Designing a minibinder against a bacterial ester cyclase

The most distinctive residue at this site on the bacterial ester cyclase is a loop leucine, which offers a binder both a greasy side chain and backbone to hydrogen-bond with.

Target sequence: MHSDNPKLVVLRFNREVIEGGNRASFDALMAPDFVNWSAPDASLRGAENMWKTFDSVLRPAFDGLRVEIHDQLLDGDKVATRKTISGKHTGLLLGIEPIGQPLSIDVIDIVRVRDGQYVEHWGINTLAAVIAQLRGSE

Starting minibinder, 65 residues: MSEEEFMQALSIFAQVYPDEARDLGSELNNEDFRELYRAFQNGEIDYNELFKRMAEIVERARRRR

In silico complex, binder last:
């Protein structure tokens, strides 16, 4: 059995960090030179900013936050993942009062994995569209 | 909270509140905005509350026009 499967690294991140909020898992899974290329500014591309997005924005806004992985594709050291992050909207989300109903955010990202750790991330997601839809129905 | 985190919040705000973000720029130096920055830096409000307050600042300014 291969212990360094990049797909398993990504699965672990989604279960333990995104769903579970486990900081020790986050620290173990992120390379010290990690870069999130999806961040809007170079000063915000580090691991700590990614942690705070999940821990300070998403997790407080949802009850039962979960990730459903639909596809994973491996090419060399890169894993592409198509997934849905969902939960019951029970807390303030980017200025939107909770609606008490399920919300879903679709994500496609690519992660480069080295030595069992995230080193680079590229991604797109539907969070802004979800917020726009919620603002339209207020 | 750091200045970097505040800058991130402004960037995300512009993505999800594009009309308000255009008006927020003209409000950067008002007393309400400075109070908001201080509250965020001191940890009194988080990202989610910050967005609510930024939208409220713009709405209040629009009503006075």
């Amino acid at each position: 059995m291969h212990s360094d499967n990049p797909k398993l690294v990504v699965l672990r991140f989604n279960r333990e960090v995104i769903e579970g909020g486990n900081r020790a898992s986050f620290d173990a899974l992120m390379a010290p030179d990690f870069v999130n290329w999806s961040a809007p500014d170079a000063s915000l591309r580090g691991a700590e900013n990614m942690w705070k997005t999940f821990d300070s924005v998403l997790r407080p806004a949802f009850d039962g936050l979960r990730v459903e992985i639909h596809d994973q594709l491996l090419d060399g050291d890169k894993v592409a993942t198509r997934k849905t992050i969902s939960g019951k909207h029970t807390g303030l989300l980017l200025g939107i009062e909770p609606i008490g109903q399920p919300l879903s955010i679709d994500v496609i990202d690519i992660v480069r994995v080295r030595d069992g750790q995230y080193v680079e991330h590229w991604g797109i997601n539907t969070l802004a569209a979800v917020i726009a839809q919620l603002r339209g129905s207020e | 909270m750091s200045e970097e985190e505040f800058m991130q919040a402004l960037s995300i705000f512009a993505q999800v509140y594009p009309d308000e973000a255009r008006d927020l720029g003209s409000e950067l130096n008002n007393e309400d905005f400075r109070e908001l920055y201080r509250a965020f830096q001191n940890g009194e409000i988080d990202y989610n509350e910050l967005f609510k307050r930024m939208a409220e600042i713009v709405e209040r300014a629009r009503r006075r026009r």

All structures and binding outcomes here are computed, and none is measured.

That leucine is target L94, met by binder helix 4 and the loop after helix 1. Each candidate is compared with the parent, meaning the best design so far. Changes are always in the binder and carry forward only where I say so.

1. Y47H lowers predicted affinity. In the parent, this helix 4 tyrosine rests against target S56 and V57. With the smaller, more polar histidine, the binder cannot be placed reliably, so there are no new contacts to explain the drop.

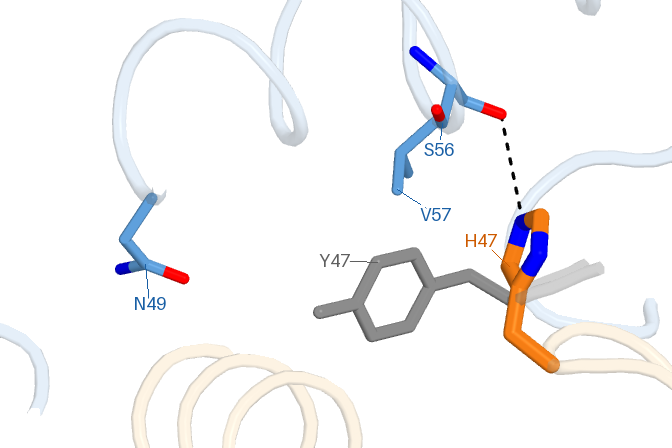
Y47H near target N49, S56 and V57, with the old side chain gray, the new one orange and target residues blue. Here and below, any dashes link polar atoms that lie close in one sampled model; the text goes by what most predictions agree on, which may be fewer bonds.

2. In the N48V variant, modelled binding is weaker than in the parent. Binder N48, on helix 4, hydrogen-bonds to the backbone of target V57, L92 and L94. Valine has no amide to do that with, which is a plausible cause, though the variant's pose is uncertain.

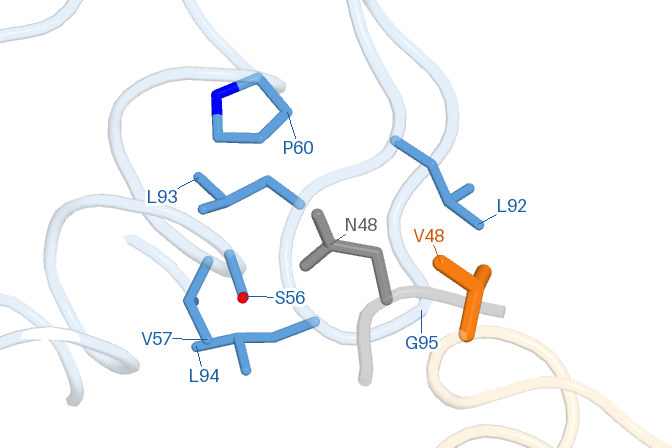
N48V beside target V57, P60 and the stretch from L92 to G95.

3. S11R+E20D+Y47R is expected to lower affinity. In the parent, S11 on helix 1 grazes target P40, E20 on helix 2 forms a salt bridge with target R135, and Y47 covers target S56 and V57. No dependable pose emerges, and the blame cannot be divided among the changes.

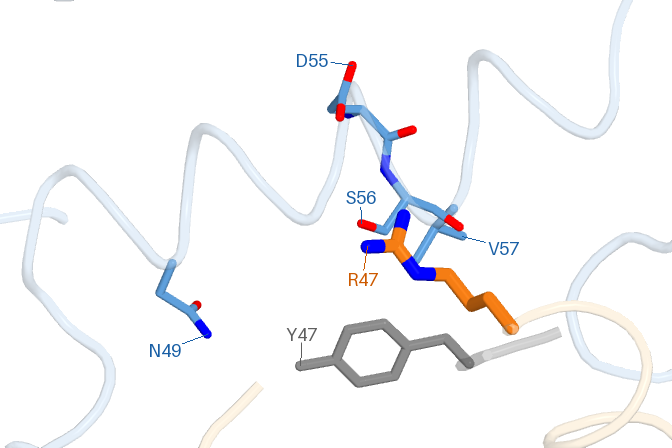
Y47R overlaid on the parent's pose, with target N49, D55, S56 and V57.

4. For F51Q, the computed call is weakened binding. The helix 4 phenylalanine lies against target L94. I suspect a polar amide is a poor partner for that leucine, but the variant's placement is too doubtful to check.

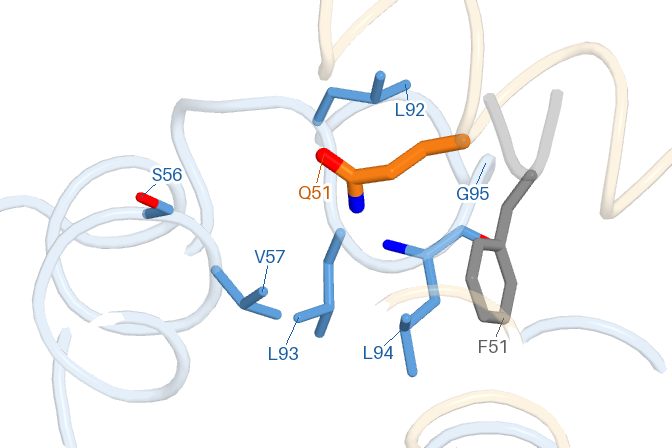
F51Q with target V57, L92, L93 and L94.

5. I'd call E5D a big winner for predicted binding. This helix 1 residue keeps its salt bridge to target K52 and now also nestles against that lysine. Aspartate is a methylene shorter, so it may hold the helix closer. Elsewhere, binder E4 gains a hydrogen bond to target N49 and binder F51 reaches target V57, while binder V16 leaves target A128. This becomes the parent.

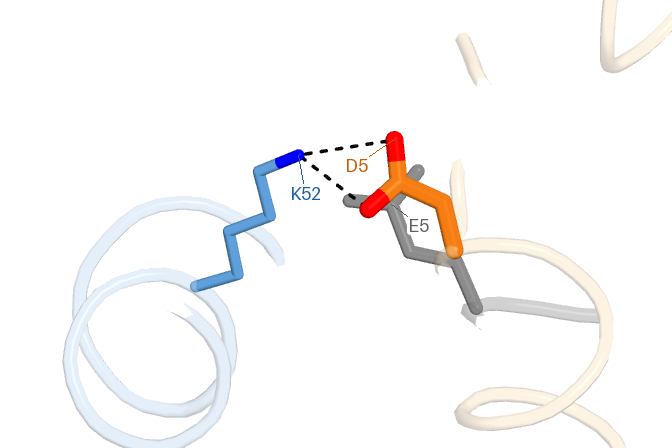
E5D beside target K52.

6. If A55L is introduced, the predicted verdict is a large improvement. The helix 4 alanine has no lasting target contact, and leucine only brushes target L94, G95 and R135. Binder Q15 now meets target P40, and binder Y17 settles against target L94. Leucine's light touch hardly explains so much gain, so its bulk may work by supporting neighbors. A55L is carried forward.

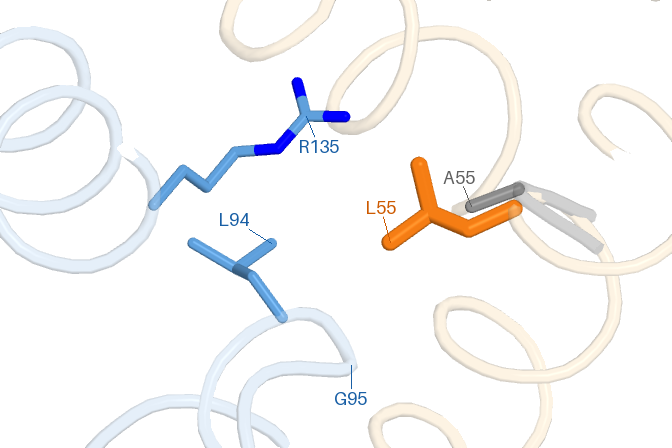
A55L near target L94, G95 and R135.

7. Y47H, now on the parent carrying E5D+A55L, leaves predicted affinity about level. Histidine lies against target S56 and V57 just as tyrosine does. The same change hurts in candidate 1, so the improved interface perhaps tolerates what the starting one cannot. The parent keeps tyrosine.

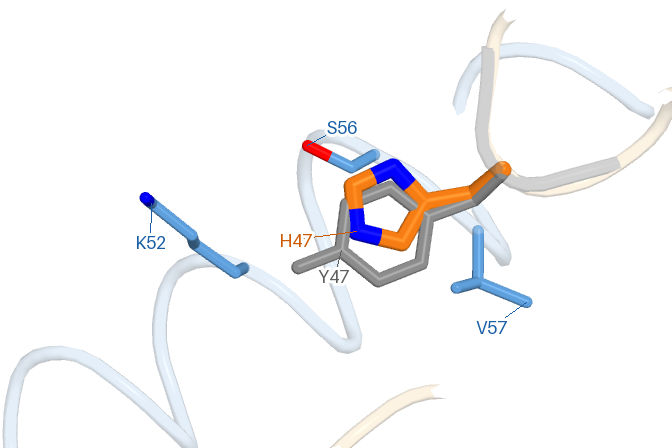
Y47H with target K52, S56 and V57.

8. In the E20K variant, the modelled hold on the target is weaker. The salt bridge to target R135 gives way to a positive charge beside that arginine, making repulsion the likely cost. Binder Y17 also loses its packing with target L94, although binder L55 gains contact with target G95.

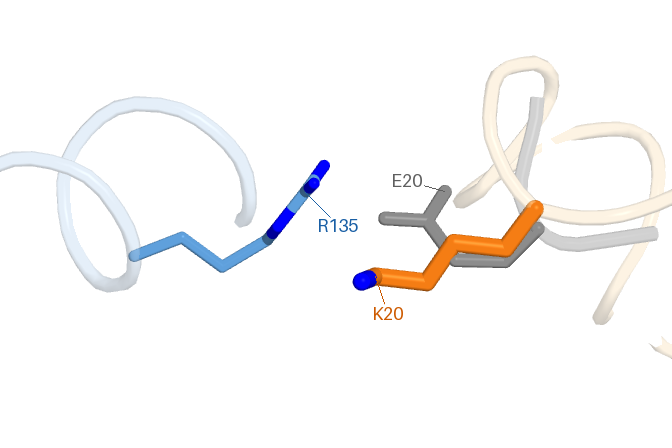
E20K beside target R135.

9. E4N+Y17F+E20W is expected to reduce affinity. Binder N4 retains the hydrogen bond to target N49 and adds one to the backbone of target S43. In the binder's loop, F17 still touches target L94, I131 and R135 but, lacking a hydroxyl, drops the bond to L94's backbone. Binder W20 leans on target R135 without pairing its charge, and binder N48 loses its backbone bond to target G95. The polar losses probably outweigh the gain, though no change is isolated.

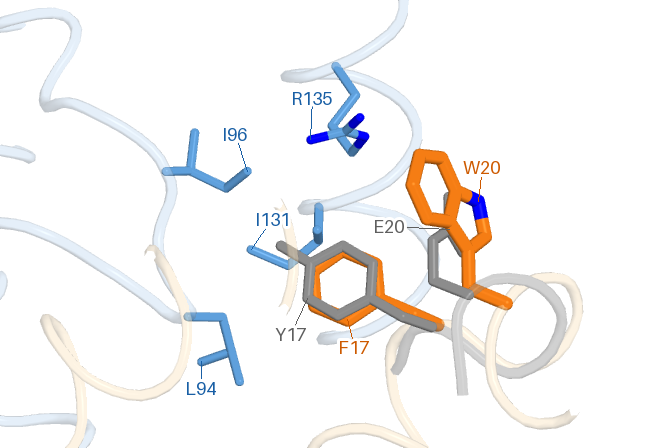
Y17F+E20W with target L94, I96, I131 and R135.

10. For Q15E+E20Y+N48I, the computed call is greatly weakened binding. Binder position 15 loses target P40, position 20 loses target R135, and position 48 loses its network along the target loop. None of the new side chains finds a stable partner. This fits the idea that the binder needs the amide of N48, but the other changes may contribute.

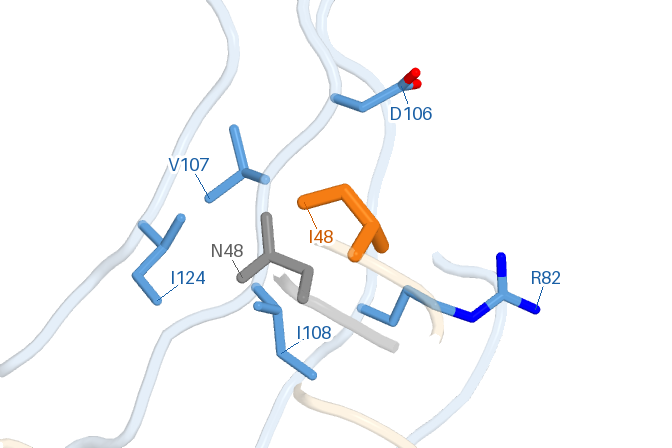
N48I with the parent overlaid on the new pose, near target R82, D106, V107, I108 and I124.

11. I'd call M7L+V16L+E49F a loser for predicted binding. Binder position 7 still skims target L44, and position 49 still touches target L92. On helix 1, the longer L16 keeps target L94 but trades I131 for A128. Binder Q15, Y17 and F51 lose packing while Y47 and L55 gain some, suggesting a shifted fit that I can't pin on any single change.

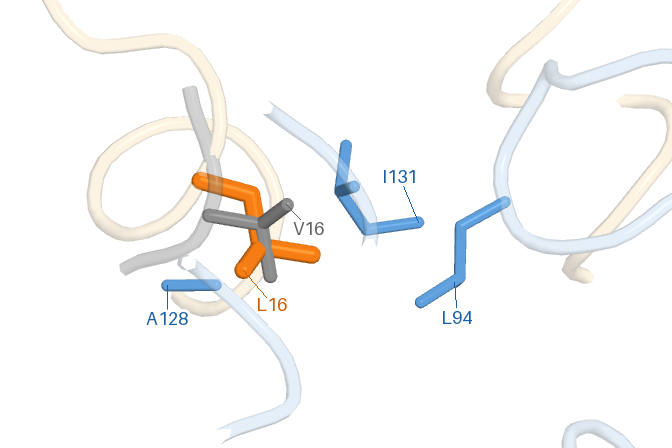
V16L among target L94, A128 and I131.

12. With E20D+Y47F+F51A, the predicted verdict is improvement. Binder D20 preserves the salt bridge to target R135, and F47 adds target K52 to its contacts with S56 and V57. The small A51 gives up target V57 but stays against target L94, which binder I12 and N48 now also press against. Trimming the ring at 51 may let that leucine sit more snugly, but the credit belongs to the set, and all three changes enter the parent.

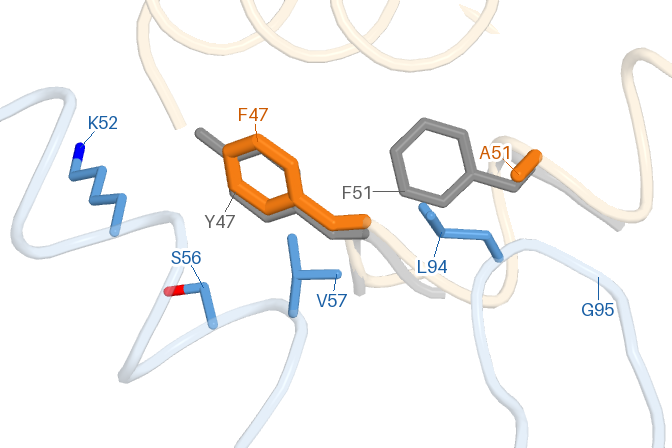
Y47F+F51A with target K52, S56, V57, L94 and G95.

13. Y17E sends predicted affinity sharply down. The tyrosine bonds to the backbone of target L94 while its ring lies among target L94, I131 and R135. Glutamate might seem a match for the arginine, but the variant has no trustworthy pose. Presumably a short, charged side chain cannot replace the ring in these largely greasy surroundings.

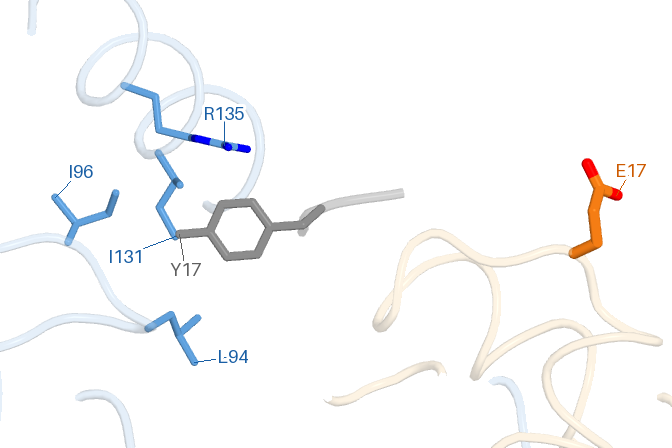
Y17E overlaid on the parent's pose, with target L94, I96, I131 and R135.

14. In the M7K variant, modelled binding is about as strong as in the parent. The helix 1 methionine only skims target L44, whereas lysine rests on it, hydrogen-bonds to target S43 and forms a salt bridge with target D41. These additions bring no clear benefit, possibly because water competes for the same polar groups.

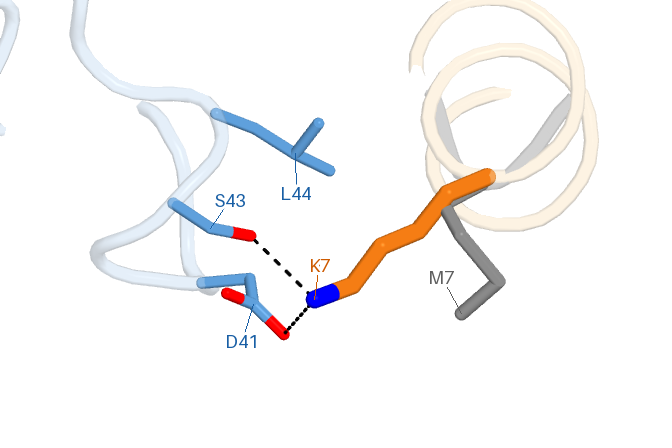
M7K near target D41, S43 and L44.

15. E4S is expected to leave affinity essentially intact. Near the start of helix 1, serine gives up the hydrogen bond to target N49 and only grazes that area. Binder Q15 also leaves target P40, so both contacts look dispensable.

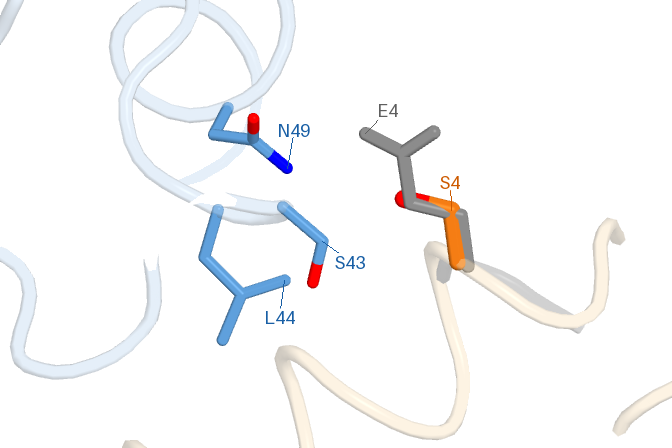
E4S near target S43, L44 and N49.

16. For Q8F+F33Y+M54F, the computed call is roughly unchanged binding. On helix 1, F8 keeps glutamine's packing against target L44 and N49 but loses its hydrogen bonds to target N49 and T53. Binder positions 33 on helix 3 and 54 on helix 4 have no persistent target contact before or after.

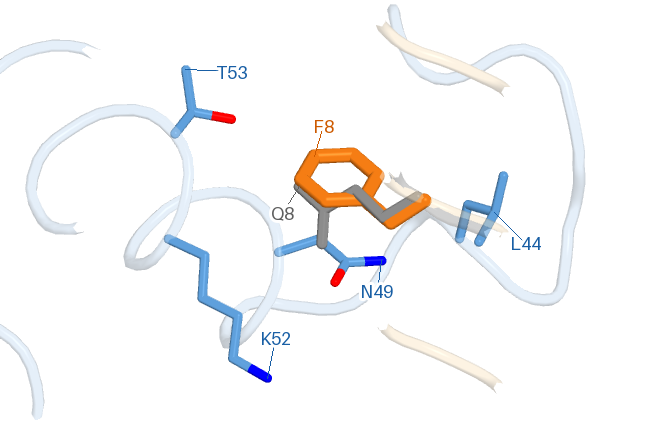
Q8F with target L44, N49, K52 and T53.

17. I'd call Q8F alone neutral for predicted binding. The same hydrogen bonds vanish and the packing remains, so the companion changes in candidate 16 are apparently not masking a penalty. Covering target L44 and N49 may be all this position needs to do.

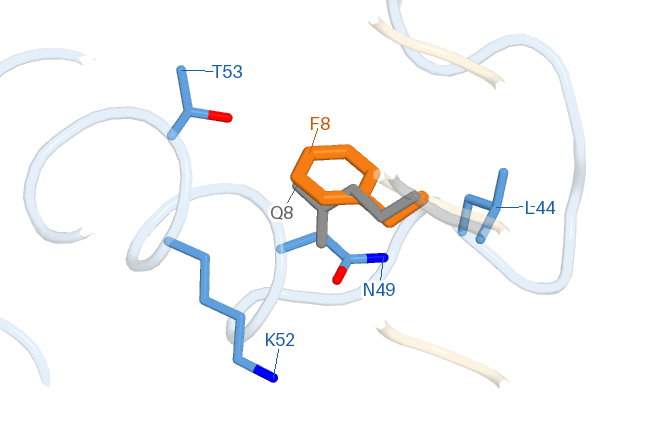
Q8F beside target L44, N49, K52 and T53.

18. If R22K is introduced, the predicted verdict is no real change. Neither side chain at this helix 2 position holds on to the target, and the charge is conserved, which probably explains the indifference.

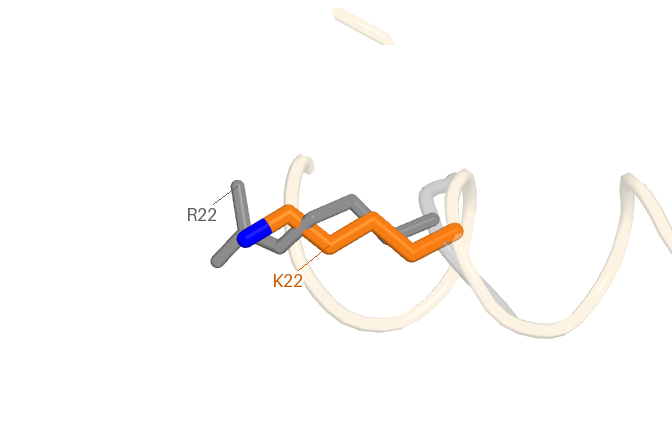
R22K, with no target residue close enough to draw.

19. E4K leaves predicted affinity about flat. Lysine loses the hydrogen bond to target N49 and only lightly meets target S43, L44 and N49. Since serine and a reversed charge are both tolerated, this position seems to contribute little.

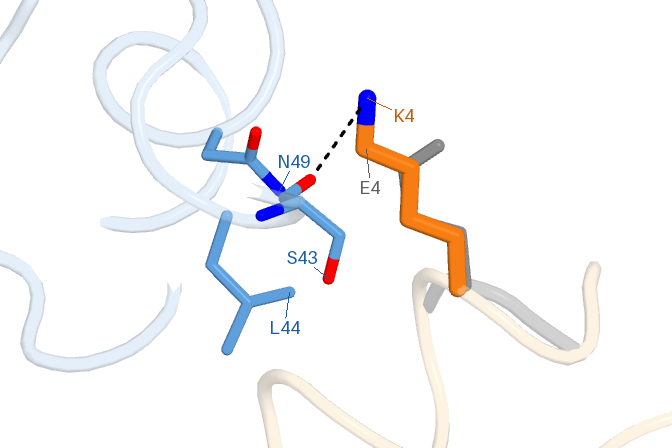
E4K near target S43, L44 and N49.

The best design overall is candidate 12, which carries E5D+E20D+Y47F+F51A+A55L. It is predicted to bind far better than the start, and its interface is modelled with confidence.

Final sequence: MSEEDFMQALSIFAQVYPDDARDLGSELNNEDFRELYRAFQNGEIDFNELAKRMLEIVERARRRR

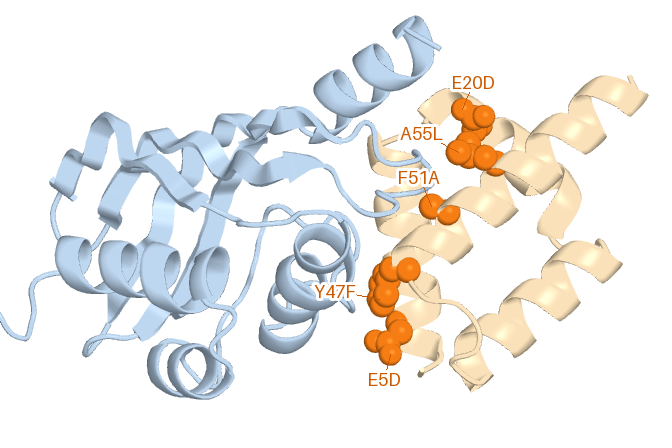
The final complex, with the target pale blue, the binder pale orange and side chains that differ from the start as orange spheres.

The predictions favor a binder that surrounds target L94 with nonpolar surface while hydrogen-bonding to the nearby backbone. In the binder, that means tyrosine at 17, asparagine at 48 and leucine at 55. Alanine at 51 works alongside phenylalanine at 47, whose ring covers target K52, S56 and V57. They also favor acids facing the target's positive charges: aspartate at binder 5 for target K52, and aspartate or glutamate at binder 20 for target R135.

Binder positions 4, 7, 8 and 22 tolerate the single changes tried, and extra polar contacts at 7 earn no predicted gain. What the predictions argue against is a positive charge at 20, glutamate at 17, glutamine at 51, and a branched hydrophobic side chain in place of the amide at 48.